Minibinder design against a DUF3263 domain-containing protein

The target was a DUF3263 domain-containing protein from Actinomycetes, possibly a single domain of it. The binding site comprised helical surfaces and a short loop.

Target sequence: MSQVMHETDRAGVLSERDAAILDFEKSWWTARVSKEQEIRDRFGLSSARYYQILNALIDRPEALEHDPLLVKRLRRLREQRHRDRSAHRLAR

Starting 66-residue minibinder: GITLEEVLEEIFQMQDKAIEAPKPERPEMKRKAKRYVRRVLRANPERKELLEIYDSKIDEWFKELQ

Modelled complex:
Amino acid sequence: MSQVMHETDRAGVLSERDAAILDFEKSWWTARVSKEQEIRDRFGLSSARYYQILNALIDRPEALEHDPLLVKRLRRLREQRHRDRSAHRLAR
Amino acid sequence: GITLEEVLEEIFQMQDKAIEAPKPERPEMKRKAKRYVRRVLRANPERKELLEIYDSKIDEWFKELQ
Repeated sequence: MSQVMHETDRAGVLSERDAAILDFEKSWWTARVSKEQEIRDRFGLSSARYYQILNALIDRPEALEHDPLLVKRLRRLREQRHRDRSAHRLAR
Repeated sequence: GITLEEVLEEIFQMQDKAIEAPKPERPEMKRKAKRYVRRVLRANPERKELLEIYDSKIDEWFKELQ
């Protein structure tokens, strides 16, 4: 039984970190360093851990409510990557 | 002139179009994004250093789209 880490959550509310991660998906462009370094500096996370959290986060209704256009864009990006990888293998 | 936030919003609109565009059009759309960034950031000499940063971030994002 893994964690039920609901570190802060009232039903239907993003944690402060989760909201910051969503906002960071737009603001990383203003940083003078790479996205990976900013992730480490801001969140103390490896890239792998960050993307695990982000992928779960964008599927939550609370994330959609927080920034609908961003979340829809991130979901489309994820789906398009899956489509491209599948098409690449089939087209070989 | 144009603010960095306005530049980023235009880049995000270009990203939206690239996500839906046919894969063969993506290289031209990436070049268009880079030309846009180069044009608007060169208009302000104090932002010249940001050209290389944004150019690299455009490459980074289009690679994620792949």

On the target, the site included W28 and W29, the loop from A31 to S34, and an arginine-rich stretch from R73 to D84. The starting binder faced it mainly with helices 1 and 3. Each variant was made from the best design so far, called the parent sequence. All structures and binding effects described here were computed, not measured.

The Q15N/E64M variant, set against the starting sequence, was predicted to be a much stronger binder. In helix 3, E64 had hydrogen-bonded to target Y51. M64 gave up that bond and lay against target W28 and K35, keeping a backbone hydrogen bond to R81. Position 15 only grazed the target before and after. Binder I19 also gained contact with target Q80, while I53 lost target R32. A flexible nonpolar side chain plausibly suited the tryptophan ring and lysine stem, although neither replacement was tested alone. This variant became the parent sequence.

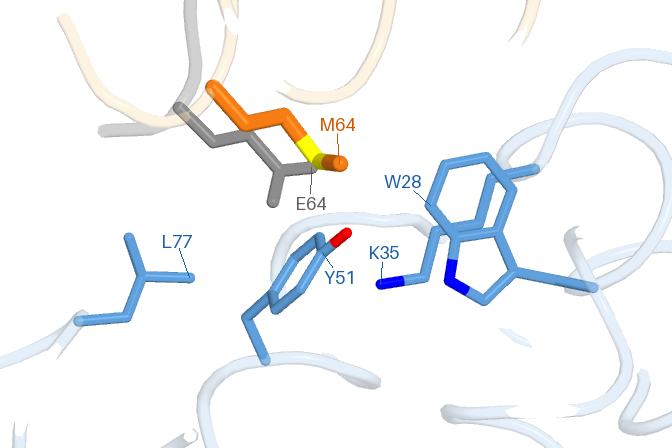
E64M is shown with the old side chain in gray, the new one in orange, and target W28, K35, Y51 and L77 in blue. In every panel, a dashed line is a polar contact in that particular model; only those that persist from model to model count as bonds in the text.

With E20D, L41K and R47K applied, predicted binding was enhanced. In helix 1, E20 had hardly reached target R76, whereas the shorter D20 formed a salt bridge with it. Positions 41 and 47 had no lasting target contact in either form. Binder L50, I53 and Y54 picked up contacts with target T30, R32 and W29, respectively, and I19 lost target Q80. The salt bridge was the likeliest explanation, though it was not isolated. All three replacements were carried into the new parent sequence.

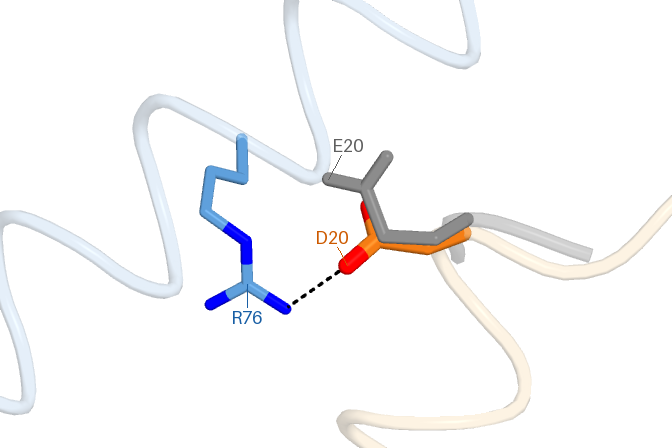
E20D is shown beside target R76.

The replacements L8Q, D20N and E60R were made next. The predicted outcome was a steep decline, with no reliable binding pose, and the parent sequence was kept. L8 had rested on target W29, and D20 had supplied the charge that paired with target R76. E60 had lain along target W28 and S34 and hydrogen-bonded to the K35 backbone, a role probably ill suited to arginine.

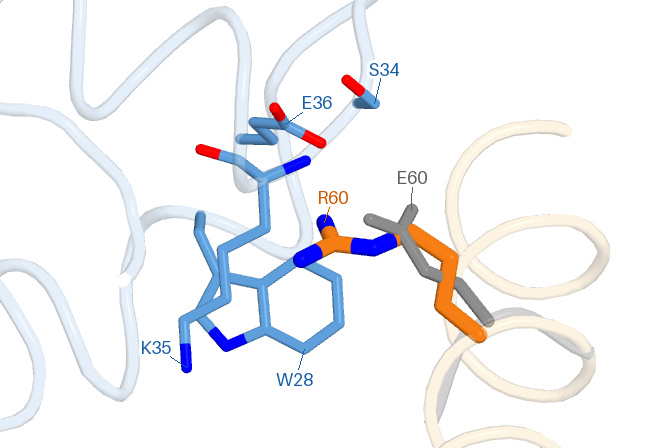
E60R is overlaid on the parent pose near target W28, S34 and K35.

With R26T, I58L and M64Y, the binder was predicted to rank far below the parent sequence. No dependable complex emerged. Threonine could not reproduce the salt bridge from R26, in helix 2, to target D84. Leucine changed the branching of a side chain that had met target W29, and a rigid tyrosine may have fitted poorly where methionine had lain against target W28 and K35.

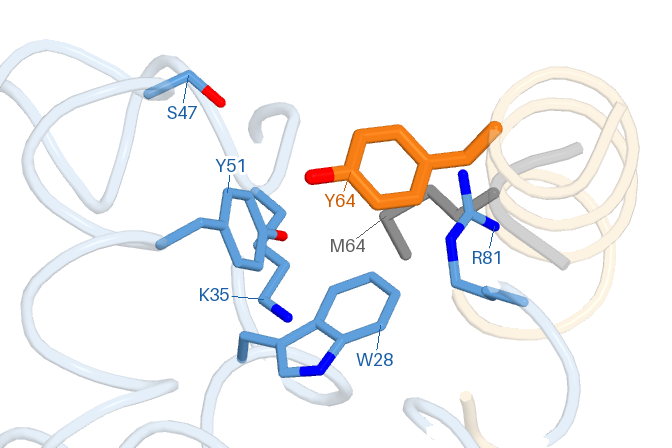
M64Y is overlaid on the parent pose near target W28, K35 and Y51.

In the K57Q/W61F/Q66K variant, modelled recognition of the target was much poorer than in the parent sequence. K57 had hydrogen-bonded to the target backbone at W28, A31 and V33, and both K57 and W61 had leaned on target W28 and W29. Q66 had no steady partner. The new pose was uncertain, but losing the lysine amino group and shrinking the aromatic ring could each have loosened this patch.

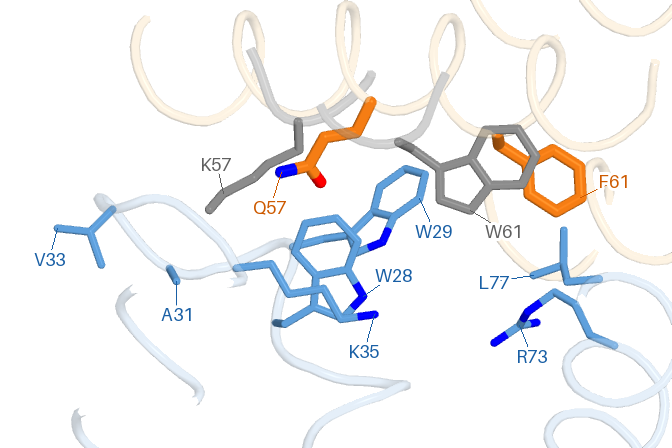
K57Q and W61F are shown with target W28, W29, A31 and V33.

The E60D/W61F/M64A variant, set against the parent sequence, was computed to be a far weaker binder and could not be placed with confidence. Each original residue had touched target W28, and each replacement was smaller, which suggested that too little side chain remained to cover that ring.

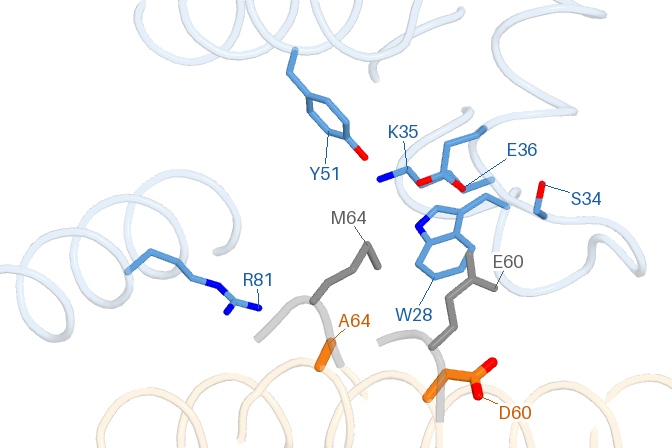
M64A and E60D are shown with target W28, S34 and K35.

With I19W and L50Y applied, binding was expected to be sharply reduced. I19 had nestled among target R73, R76 and L77, and L50 had touched target T30. The larger rings may have crowded these spots, though there was no trustworthy pose to confirm it.

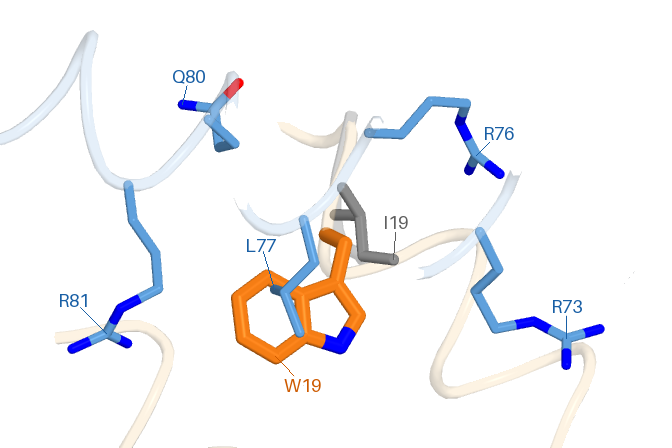
I19W is superimposed on the parent pose among target R73, R76 and L77.

Introducing I11P and I53V brought a large predicted decline and left the binding mode unresolved. I11 had contacted target W29 from within helix 1, which proline, lacking a backbone amide hydrogen, may have distorted. Valine also shortened the side chain that had met target R32.

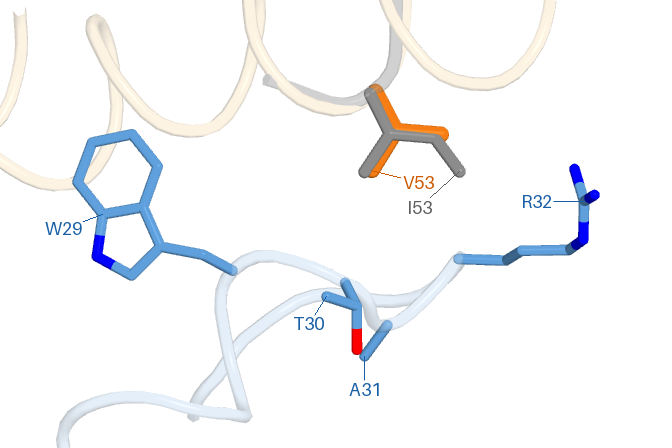
I53V is superimposed on the parent pose near target T30, A31 and R32.

With I19R and Q66F, the binder fell far below the parent sequence in predicted binding, with no settled pose. Arginine at position 19 would have brought positive charge to a nonpolar contact beside target R73 and R76, making repulsion plausible. Q66 had held no stable contact, so the contacts said little about its replacement.

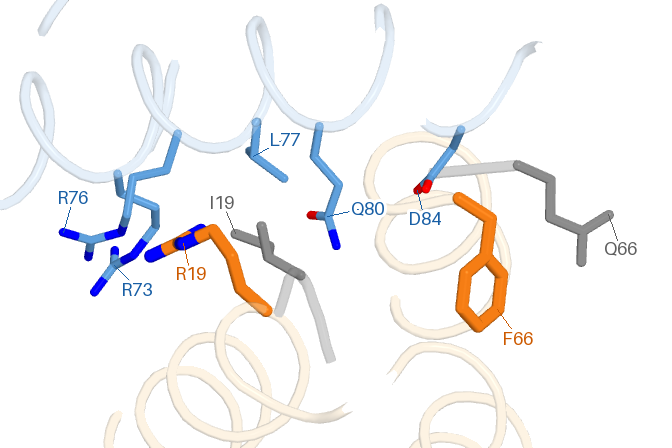
I19R and Q66F are shown with target R73, R76, L77 and D84.

In the F12V/K57Y variant, computed recognition was far poorer than in the parent sequence, and placement was unreliable. F12 had covered target K26 and W29, a span probably beyond valine. Tyrosine was unlikely to reproduce the hydrogen bonds from K57 to the target backbone.

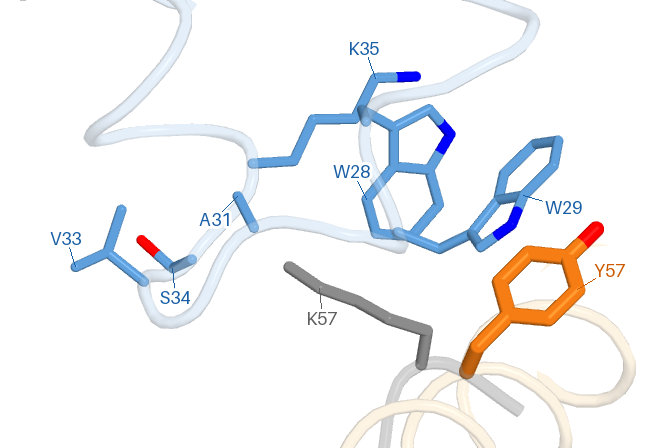
K57Y is shown with target W28, W29, A31 and V33.

The R26N/E60N variant was predicted to be a much weaker binder than the parent sequence and lacked a well-defined pose. Both replacements exchanged a long charged side chain for a short neutral one. This ruled out the salt bridge to target D84 and may have put the backbone of target K35 out of reach.

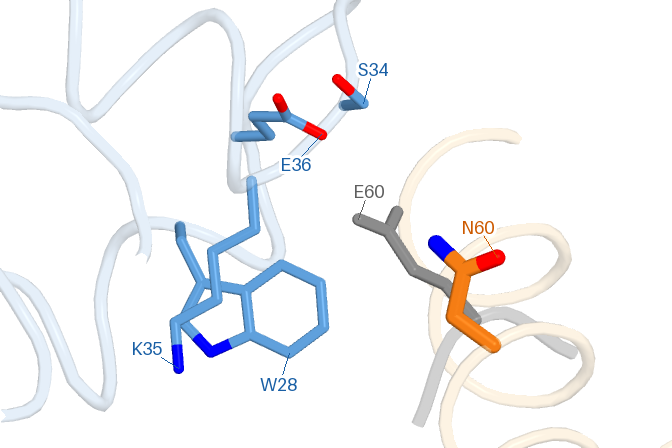
E60N is laid onto the parent pose beside target W28, S34 and K35.

With N15I and I58W applied, modelled binding was greatly reduced, and no clear arrangement was found. N15 had only brushed target W29, whereas I58 had pressed against it. Tryptophan may have overfilled that space, although an effect of N15I could not be excluded.

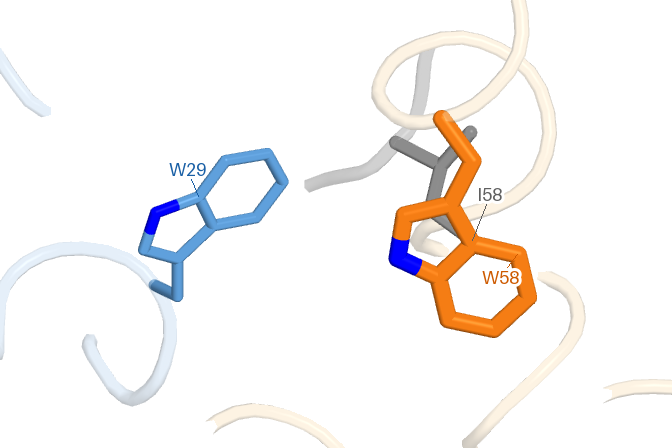
I58W is shown next to target W29.

The binder next received F12A, L50K and M64I, and the predicted outcome was a large decline. Here the new contacts could be read. A12 lost the phenylalanine's contacts with target K26 and W29 and merely skimmed R73, while K50 no longer held target T30. I64 kept target W28 and the backbone hydrogen bond to R81 but lost K35. Thinner nonpolar packing across the interface was the probable cause.

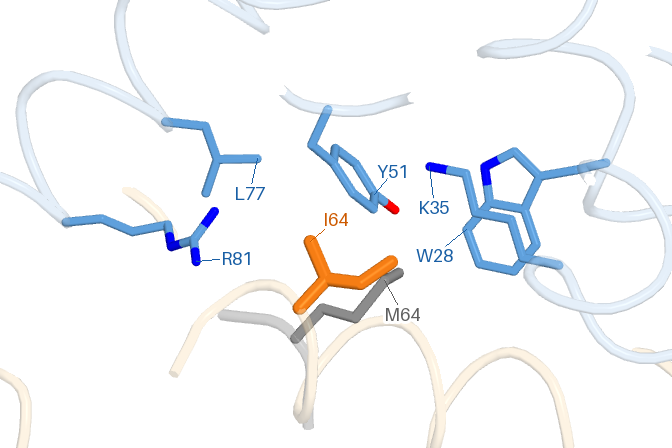
M64I is shown with target W28, K35 and R81.

With L8K, I19V and D20W, the binder was expected to rank far below the parent sequence, and its position on the target was uncertain. The replacements put a charge where leucine had met target W29, trimmed the side chain facing target R73, R76 and L77, and removed the acid paired with R76. Any of these could have contributed.

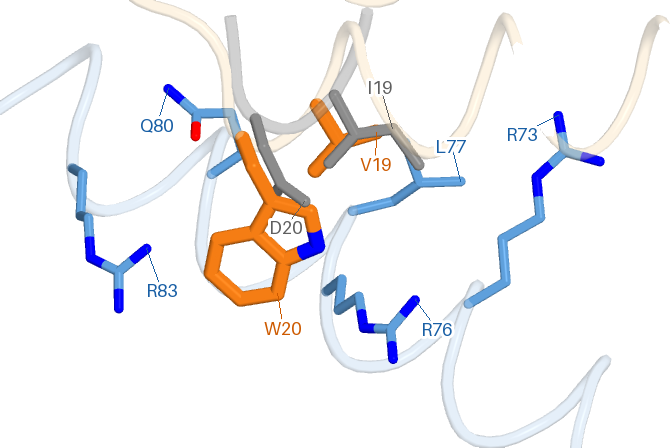
I19V and D20W are shown with target R73, R76 and L77.

In the I19K/K57M/E60D variant, predicted recognition was much poorer than in the parent sequence, without a credible pose. Methionine resembles the stem of K57 but cannot donate its hydrogen bonds to the target backbone. K19 would have faced the target's arginines, and D60 may have been too short to reach the backbone of target K35.

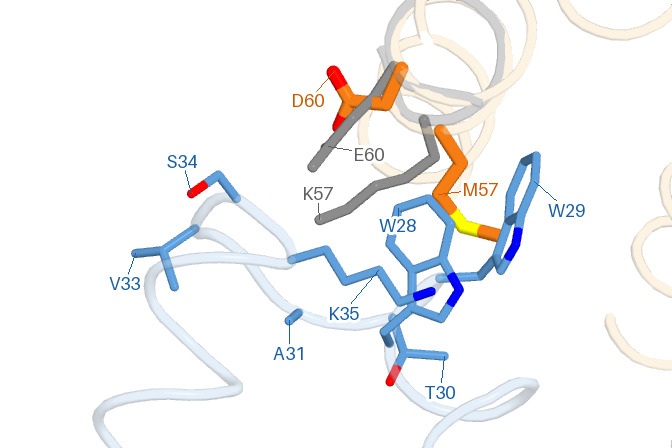
K57M and E60D are laid onto the parent pose near target W28, A31, V33 and K35.

The D16E/K57R/M64L variant, set against the parent sequence, was modelled as a far weaker binder with no firm placement. D16 had formed a salt bridge with target R73 and a backbone hydrogen bond to R76, while K57 and M64 had flanked target W28. Every replacement preserved charge or nonpolar character, so length and shape apparently mattered at one or more of these positions.

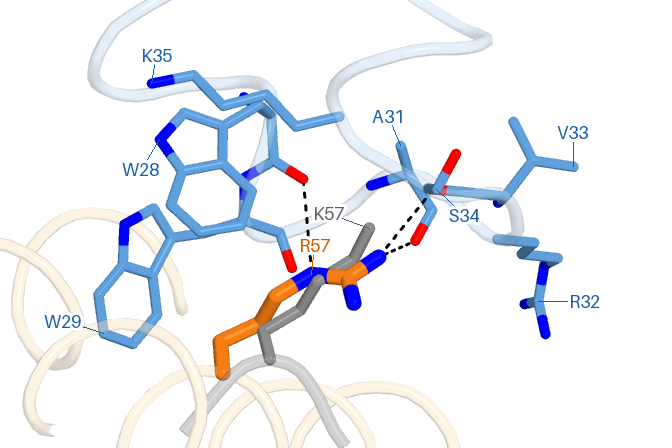
K57R is shown with target W28, A31 and V33.

With I19F, I58W and E60L applied, computed binding was severely reduced and the pose was indeterminate. Bulky rings replaced the isoleucines that had fitted against the target's arginine-rich helix and W29, possibly crowding both. Leucine also lacked the carboxylate with which E60 could bond to the backbone of target K35.

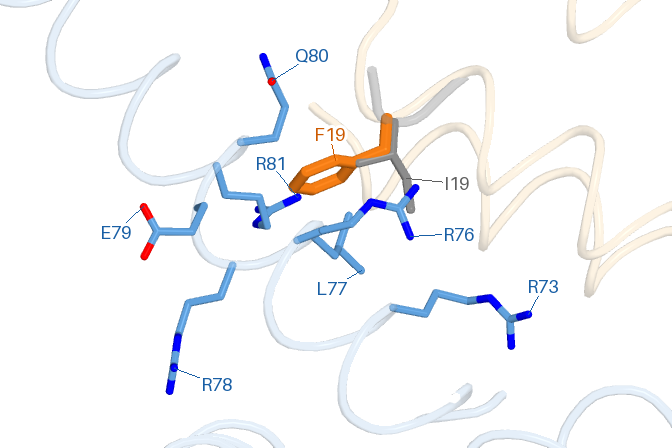
I19F is overlaid on the parent pose among target R73, R76, L77 and Q80.

Making the replacements I19S and E60K led to a steep decline in predicted binding, with no convincing complex. Serine offered little nonpolar surface to target R73, R76 and L77, and lysine reversed the charge beside target K35. Either loss could have explained the result.

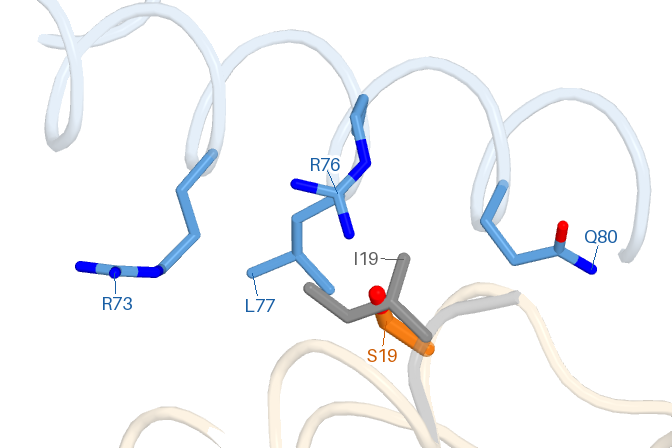
I19S is overlaid on the parent pose beside target R73, R76 and L77.

The best design overall was the second variant, which carried Q15N, E20D, L41K, R47K and E64M. It was predicted to bind far better than the starting design, and its interface was modelled with confidence.

Final sequence: GITLEEVLEEIFQMNDKAIDAPKPERPEMKRKAKRYVRRVKRANPEKKELLEIYDSKIDEWFKMLQ

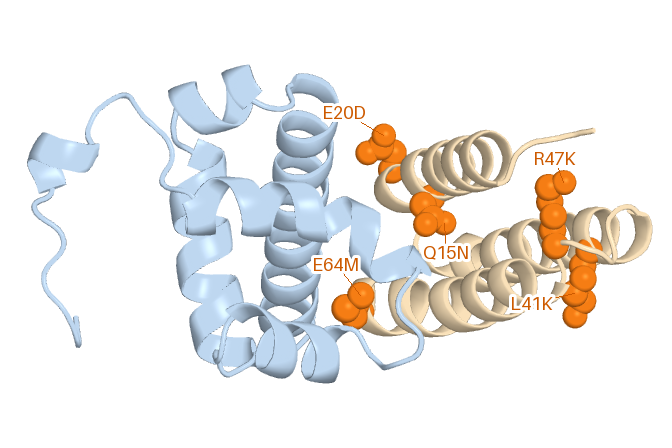
The final complex is shown with the target in pale blue, the binder in pale orange, and side chains that differ from the start as orange spheres.

The predictions favored a binder that enclosed the target's W28 and W29. Binder L8, I11, F12, Y54 and I58 supplied nonpolar or aromatic surface around W29, W61 spanned both rings, and a flexible M64 covered target W28 and K35. Lysine at binder position 57 and glutamate at 60 added hydrogen bonds to the nearby target backbone. Along the target's arginine-rich helix, the favored arrangement was isoleucine at 19, aspartates at 16 and 20 for target R73 and R76, and arginine at 26 for target D84. Binder E49 and I53 held target R32, and L50 met target T30.

The predictions disfavored variants with large rings at binder positions 19 or 58, positive charge at 19 or 60, smaller side chains around the tryptophans, lost salt bridges, proline in helix 1, or any tested substitute for K57. Because replacements always came in groups, these preferences for individual positions remained inferences.